# Side-chain swaps in a minibinder for the ATP synthase epsilon chain

The starting design is a 68-residue, three-helix minibinder modelled against the ATP synthase epsilon chain from Desulfurobacteriaceae.

Target: MAGKGIPAEMKLQLASATGKHYELTVKEVYVETDDGDLGVLPGHQPEFYRISAGFVSCRTADGEEVRKLVYNGFVQVEPDVVRIGVQEIYEPGEVDVEAVEREVAELKELLTSLGEEEEARRAEVEAEIARKEKLIRKAR

Starting design: MTQEEPDKAIDKINGGMTPEQHLLIRTIARKMDKKLDEIKKNRTEKLMNELRQIMDDVFAKAYEIEAR

In silico complex, binder last:
Amino acid sequence: MAGKGIPAEMKLQLASATGKHYELTVKEVYVETDDGDLGVLPGHQPEFYRISAGFVSCRTADGEEVRKLVYNGFVQVEPDVVRIGVQEIYEPGEVDVEAVEREVAELKELLTSLGEEEEARRAEVEAEIARKEKLIRKAR
Amino acid sequence: MTQEEPDKAIDKINGGMTPEQHLLIRTIARKMDKKLDEIKKNRTEKLMNELRQIMDDVFAKAYEIEAR
């Protein structure tokens, strides 16, 4: 029965809208999602999650630890693969926090210019502000 | 004001991407968020397959952008 408990491997696939693309063979994946932090092993039930901003960590089959910060996207969990499609992927420490802070300030100013009749528009701007603020918190 | 005008204002603030990348992100995020809300209310295999298809499209387009 020991053989039935031996770790299997799965794929981790990351892609960004800016053209970054990674595929790794991994023993486990750890992902910070909007619904909470999760650990994924091979055989995990199919699920989807939203990521505003969060770390993706994994152990490769070789035992290497990999850690990326991802922004604005989705996680697809399947028993044999985790797929993460996002707006952008950063190496740790790569985020220009001051630039993101300026973007937040500009979005807050935009929000004040939208009228009450633009409720859906205002909600999208508020969500963008919240995602960027989370990115700032994660990037510190 | 049309949906396009507010989208362009946001895109000006979010520099560093092409108009094509901005459109891709908005289109996919709106679709996925709607479907995620639906699955939280009533999970079905049909909805799961719809989300899988959107993710397939995301990865196909990401490879296309990288090749440029």

Binder helix 1 lies against the target's helices, near Leu110 and Arg121. Helices 2 and 3 cover the target's strands around Ala15, Phe48 and Phe74, with salt bridges alongside. All structures and binding effects here are computed, not measured. Each variant is built on the parent, the best design so far.

## p.Met48Ser

Binder Met48, in helix 3, rests on target Pro46 and Phe48. The p.Met48Ser variant should bind less tightly than the parent. Serine only grazes Phe48, and binder Arg52 also loses that ring. The small polar side chain probably leaves this nonpolar patch uncovered.

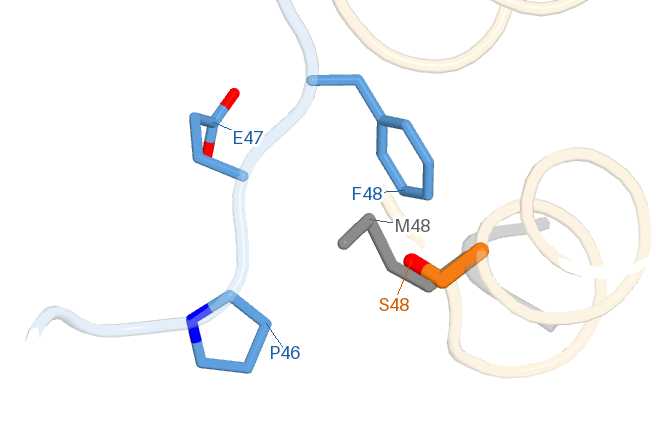
Binder p.Met48Ser, with the old side chain gray, the new one orange, and target Pro46, Glu47 and Phe48 blue. In every panel, a dashed line is a polar contact in that particular model; a bond that most other predictions lack is treated as absent in the text.

## p.Arg43Glu

Binder loop residue Arg43 hydrogen-bonds to the backbone of target Pro46 and forms a salt bridge with Glu47. With p.Arg43Glu introduced, the binder is predicted to bind far more loosely. No reliable pose emerges, but glutamate cannot donate that hydrogen bond and would probably repel Glu47.

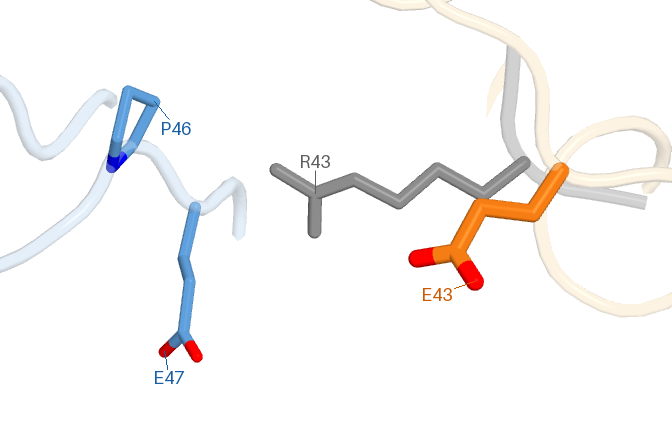
Binder p.Arg43Glu with target Pro46 and Glu47.

## p.Met1Asn

Met1, at the binder's N-terminus, brushes target Glu118. As a variant of the parent, p.Met1Asn is predicted to be equally effective. Asparagine finds no lasting contact, while binder Ile10 picks up target Leu107. Methionine apparently contributes little in this parent, which is kept, as it is after any tie.

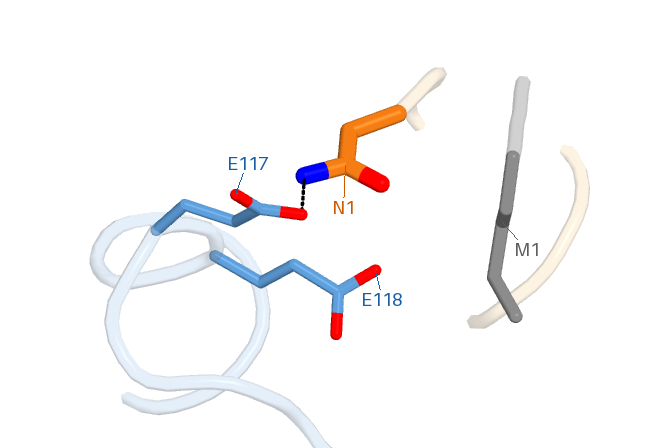
Binder p.Met1Asn with target Glu117 and Glu118.

## p.Ala29Phe + p.Glu66His

Binder Ala29, in helix 2, touches target Phe74, and Glu66, in helix 3, hydrogen-bonds to target His21. With both swaps in place, the binder is expected to match the parent.

Phe29 spreads over target Asn72, Gly73, Phe74 and Val86. His66 lies against His21 and bonds to the target's Gly19 backbone. Losses elsewhere, including binder Lys40's salt bridge to target Asp35, may offset these gains.

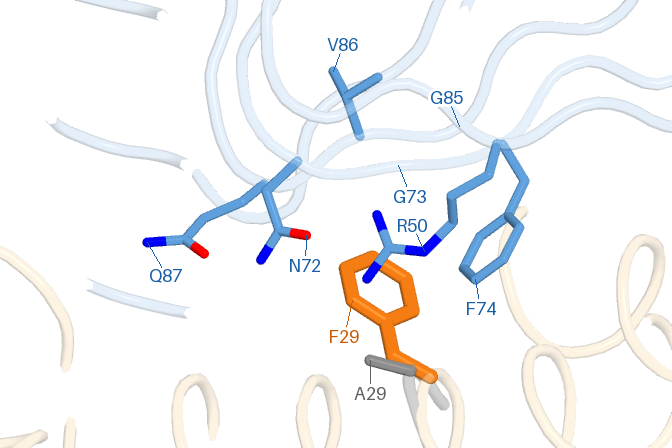
Binder p.Ala29Phe with target residues including Asn72, Gly73, Phe74 and Val86.

## p.Asp7Glu + p.Asp33Lys

Binder Asp7, in helix 1, sits near the like-charged target Glu124. Asp33, in helix 2, pairs with target Arg50 and touches Phe74. Compared with the parent, this variant's computed binding is worse.

Glu7 retains the like-charge contact. Lys33 meets Arg50 without a salt bridge, and binder Arg30 loses its bridge to Glu124. Charge reversal beside Arg50 is a plausible cause, though neither swap is tested alone.

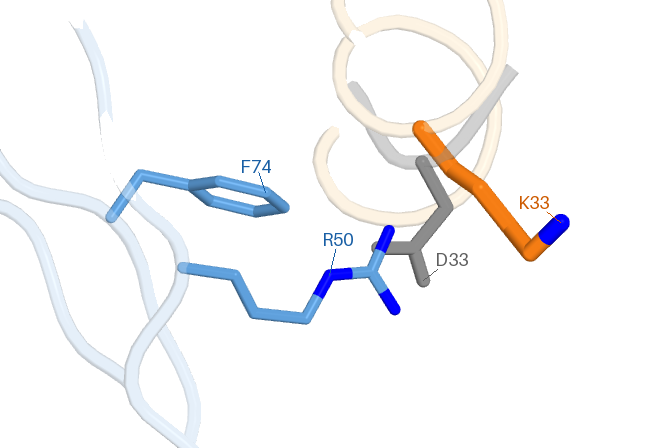
Binder p.Asp33Lys with target Arg50 and Phe74.

## p.Leu51Val

Binder Leu51, in helix 3, leans on target Phe48. The p.Leu51Val variant should bind about as well as the parent. Valine still reaches the ring, which seems sufficient even though binder Arg52 loses Phe48 and binder Leu36 loses target Arg50.

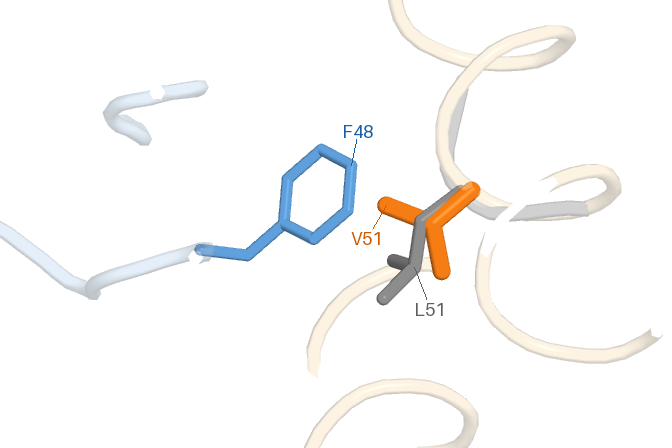
Binder p.Leu51Val with target Phe48.

## p.Ile13Glu

Binder Ile13, in helix 1, lies against target Glu103, Glu106 and Leu107. Once p.Ile13Glu is made, the binder is predicted to hold about as before. Glutamate has no steady partner, and binder Pro6 and Ala9 lose their contacts too. Binder Asp7 no longer sits near target Glu124, which might compensate, but the contacts do not fully explain the tie.

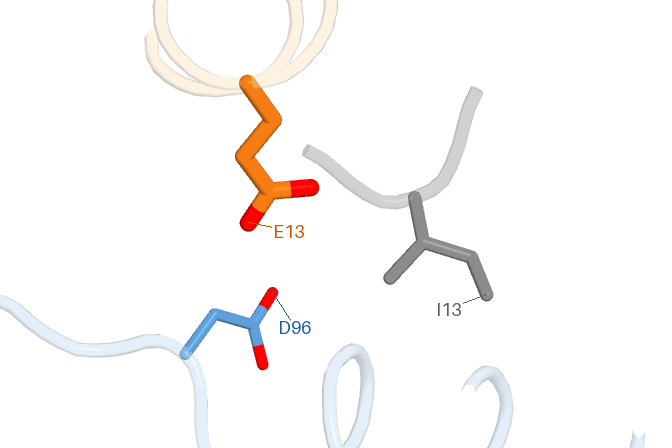
Binder p.Ile13Glu with target Asp96, the old binder superimposed on the new pose.

## p.Ile65Thr + p.Glu66Gln

Near the end of helix 3, binder Ile65 skims target Ala17 and Gly19, while Glu66 bonds to target His21. This double variant is modelled as about as effective as the parent. Thr65 stays marginal and Gln66 preserves the hydrogen bond, which apparently needs no negative charge.

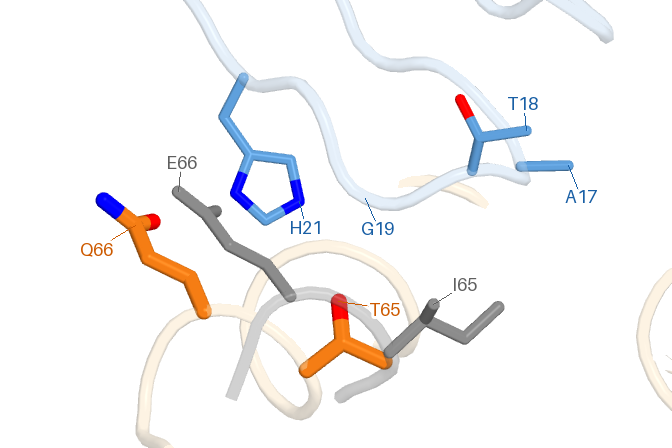
Binder p.Ile65Thr + p.Glu66Gln with target Ala17, Thr18, Gly19 and His21.

## p.Met48Trp

This swap puts a large ring where binder Met48 covers target Pro46 and Phe48. With p.Met48Trp in place, the binder is predicted to underperform the parent. Tryptophan touches both and adds Glu47, but binder Arg52 and Phe59 lose target Phe48 and Gly85, respectively. Since serine also falls short, the site probably suits a flexible, medium-sized nonpolar side chain.

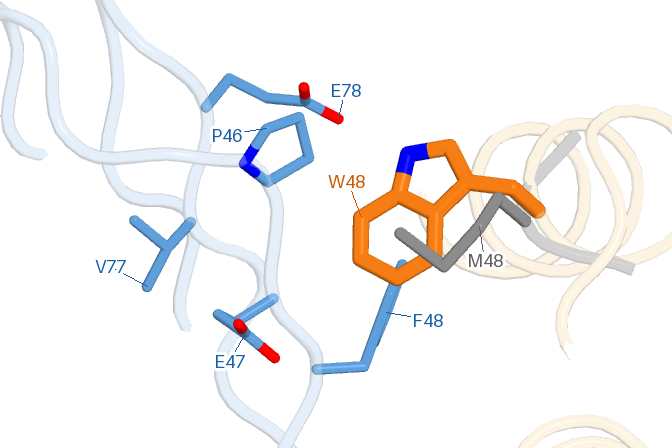
Binder p.Met48Trp with target residues including Pro46, Glu47 and Phe48.

## p.Arg30Trp

Binder Arg30, in helix 2, forms a salt bridge with target Glu124. Set against the parent, p.Arg30Trp is judged worse in predicted binding. Tryptophan settles on no target residue, so the likely cost is a charge pair lost without replacement.

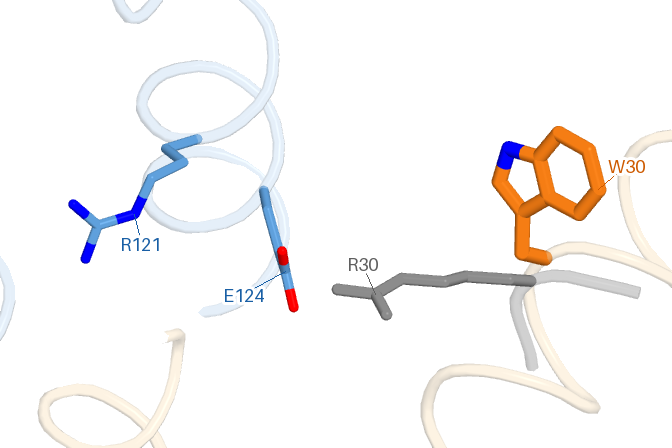
Binder p.Arg30Trp with target Arg121 and Glu124.

## p.Ile25Thr

Binder Ile25, in helix 2, contacts target Ala17 and Gln87. The p.Ile25Thr variant should bind roughly as tightly as the parent. Threonine keeps Gln87, and binder Gln21 now rests against Ala17, perhaps making up for the shorter side chain.

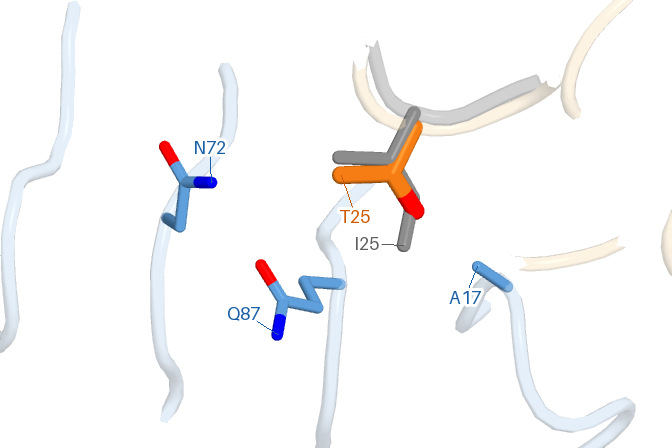
Binder p.Ile25Thr with target Ala17, Asn72 and Gln87.

## p.Val58Phe

Binder Val58, in helix 3, only just reaches target Gly85. Once p.Val58Phe is made, the binder is predicted to bind more tightly, and this variant becomes the parent.

The ring lies across target Ala15, Ser16, Ala17 and Gly85, small residues that probably leave room valine cannot fill. Binder Leu24 gains Ala17 and binder Ile28 gains target Phe74, although Gln21 of the binder gives up its hydrogen bond to the Ala17 backbone.

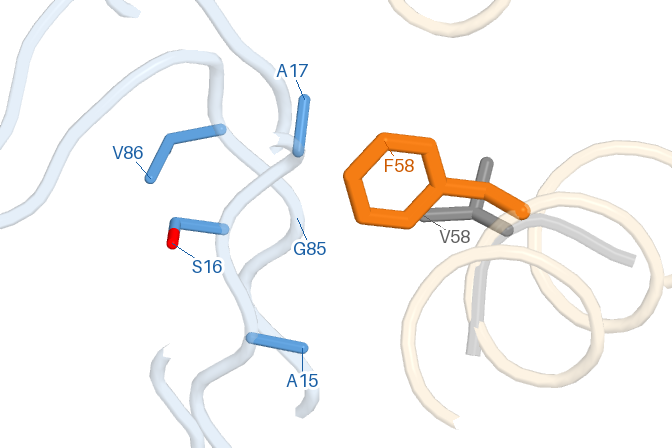
Binder p.Val58Phe with target Ala15, Ser16, Ala17, Gly85 and Val86.

## p.Ala29Gln

Binder Ala29 sets its methyl group against target Phe74. As a variant of the new parent, p.Ala29Gln is expected to be equally effective. Glutamine hydrogen-bonds to target Asn72, but binder positions 29 and 33 both lose their packing against Phe74, suggesting an even trade.

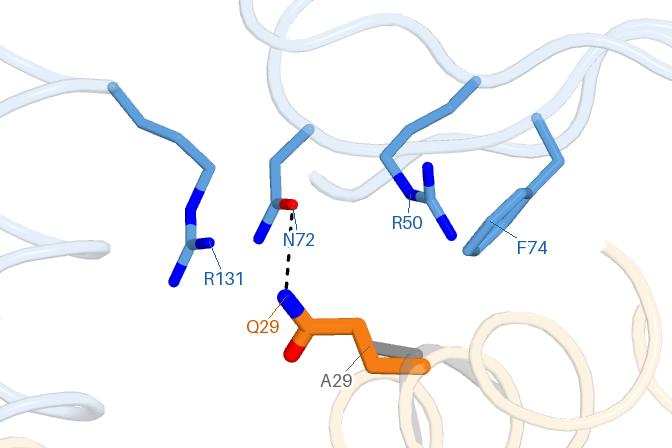
Binder p.Ala29Gln with target Arg50, Asn72, Phe74 and Arg131.

## p.Glu66Val

In this parent, binder Glu66 lies along target Gly19 and His21. With p.Glu66Val in place, the binder matches the parent in modelled binding. Valine keeps only Gly19, so this position's contact with His21 appears dispensable.

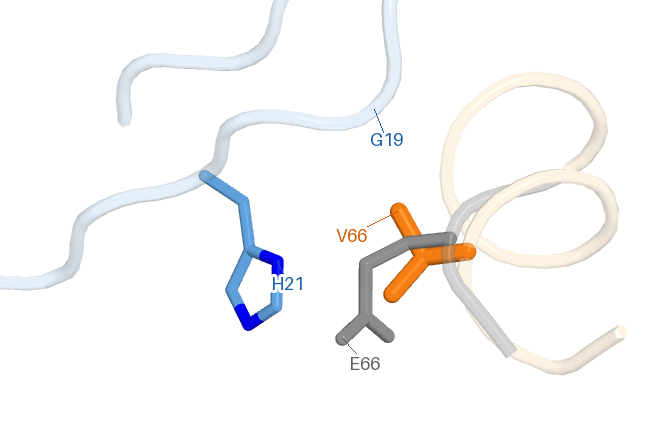
Binder p.Glu66Val with target Gly19 and His21.

## p.Pro6Leu

Binder Pro6, in helix 1, touches target Arg121. Weighed against the parent, p.Pro6Leu has better predicted binding, and it is carried forward.

Leucine keeps Arg121 and extends to target Leu110 and Val125, taking over the latter from binder Ile10. Binder Met1 gains Leu110 and a backbone hydrogen bond to target Glu118, while binder Gln3 bonds to target Glu124. Fuller nonpolar contact probably seats the binder's N-terminal end better on the target's helices.

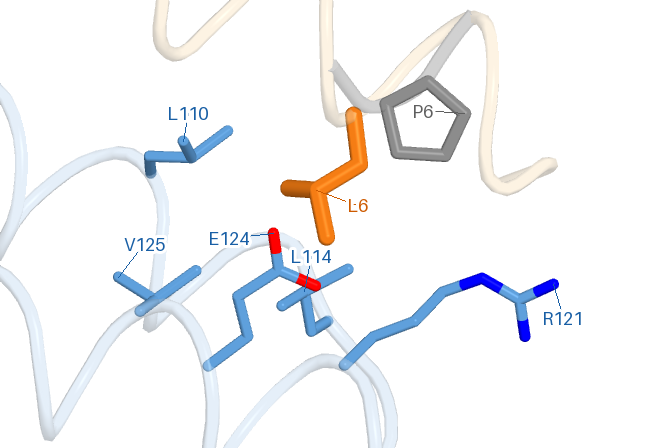
Binder p.Pro6Leu with target Leu110, Leu114, Arg121, Glu124 and Val125.

## p.Ile28Phe + p.Glu66Gly

Binder Ile28, in helix 2, meets target Phe74, while Glu66 touches target Gly19 and bonds to His21. The double variant should bind more tightly than the parent, and replaces it.

Phe28 spans target Phe74 and Gly85. Gly66 all but leaves the interface, and binder Ile65 settles against Gly19. The added aromatic surface may explain the gain, but no variant separates the two swaps.

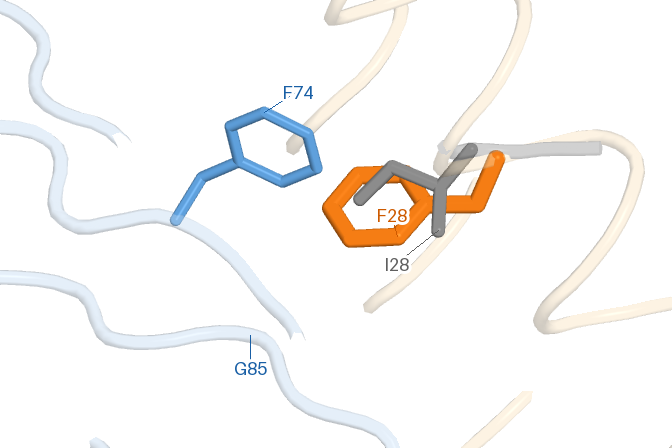
Binder p.Ile28Phe with target Phe74 and Gly85.

## p.Ala62Gly

Binder Ala62, in helix 3, lightly touches target Ala15, Ser16 and Gly19. After p.Ala62Gly, the binder is expected to bind much as before. Glycine still skims Ser16 and Gly19, and binder Phe58 adds target Val86. The methyl group seems to matter little.

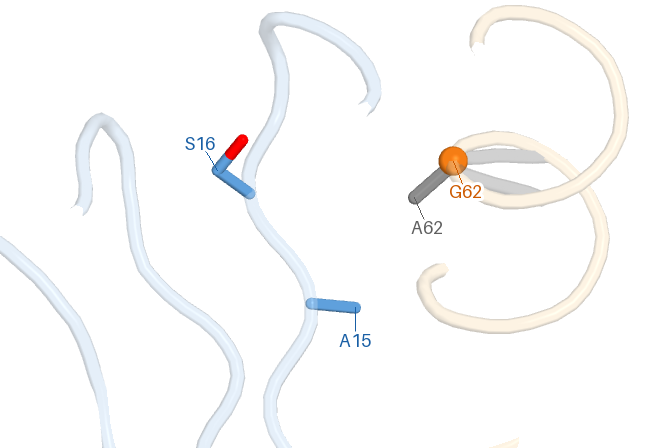
Binder p.Ala62Gly with target Ala15 and Ser16.

## p.Thr2Ser

Thr2, in the binder's N-terminal loop, makes glancing contact with target Arg121. As a variant of the parent, p.Thr2Ser is predicted to be an equally good binder. Serine is just as peripheral, which probably accounts for the tie.

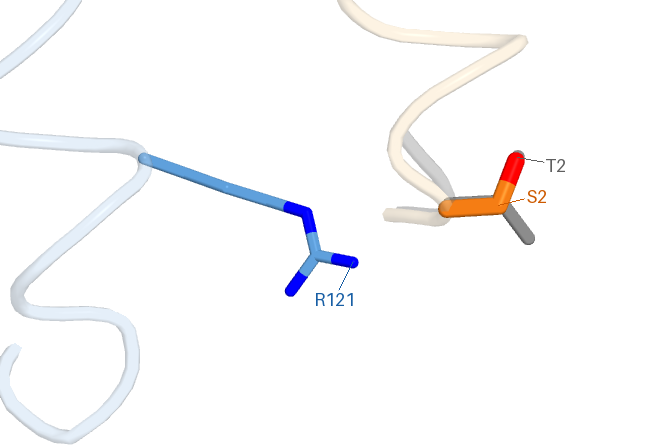
Binder p.Thr2Ser with target Arg121.

## The resulting design

The best design carries p.Pro6Leu + p.Ile28Phe + p.Val58Phe + p.Glu66Gly. Its predicted binding is far better than the starting design's, and its interface is modelled with confidence.

Final design: MTQEELDKAIDKINGGMTPEQHLLIRTFARKMDKKLDEIKKNRTEKLMNELRQIMDDFFAKAYEIGAR

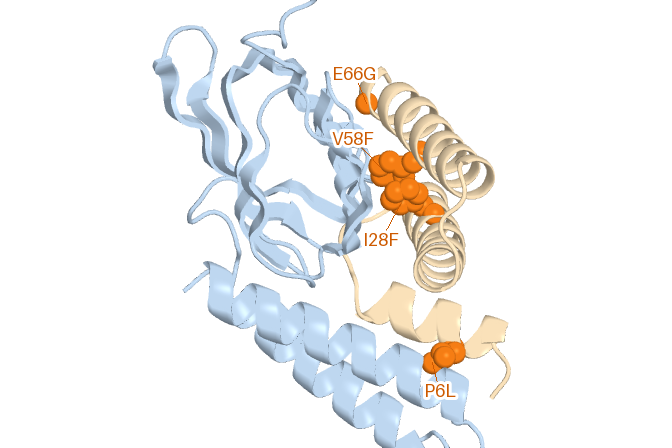
The final complex, with the target pale blue, the binder pale orange, and side chains that differ from the start as orange spheres.

## What this target wants

The predictions favor larger nonpolar side chains where the target has room: binder Phe58 over target Ala15 to Ala17 and Gly85, and binder Leu6 against target Leu110 and Val125. Binder Phe28, beside target Phe74, is favored together with Gly66. Around target Phe48, fit seems to outweigh size: binder position 48 prefers methionine to serine or tryptophan, while 51 accepts leucine or valine. Binder Met32, Leu36, Met55 and Phe59 also cover the strands, though they go untested.

The predictions also favor complementary charges: binder Arg43 with target Glu47 above all, binder Arg30 with target Glu124 and, less certainly, binder Asp33 with target Arg50. They tolerate the swaps tried at binder positions 1, 2, 13, 25, 29, 62, 65 and 66. They argue against breaking those salt bridges, especially by charge reversal, and against assuming that added bulk or extra contacts will always help.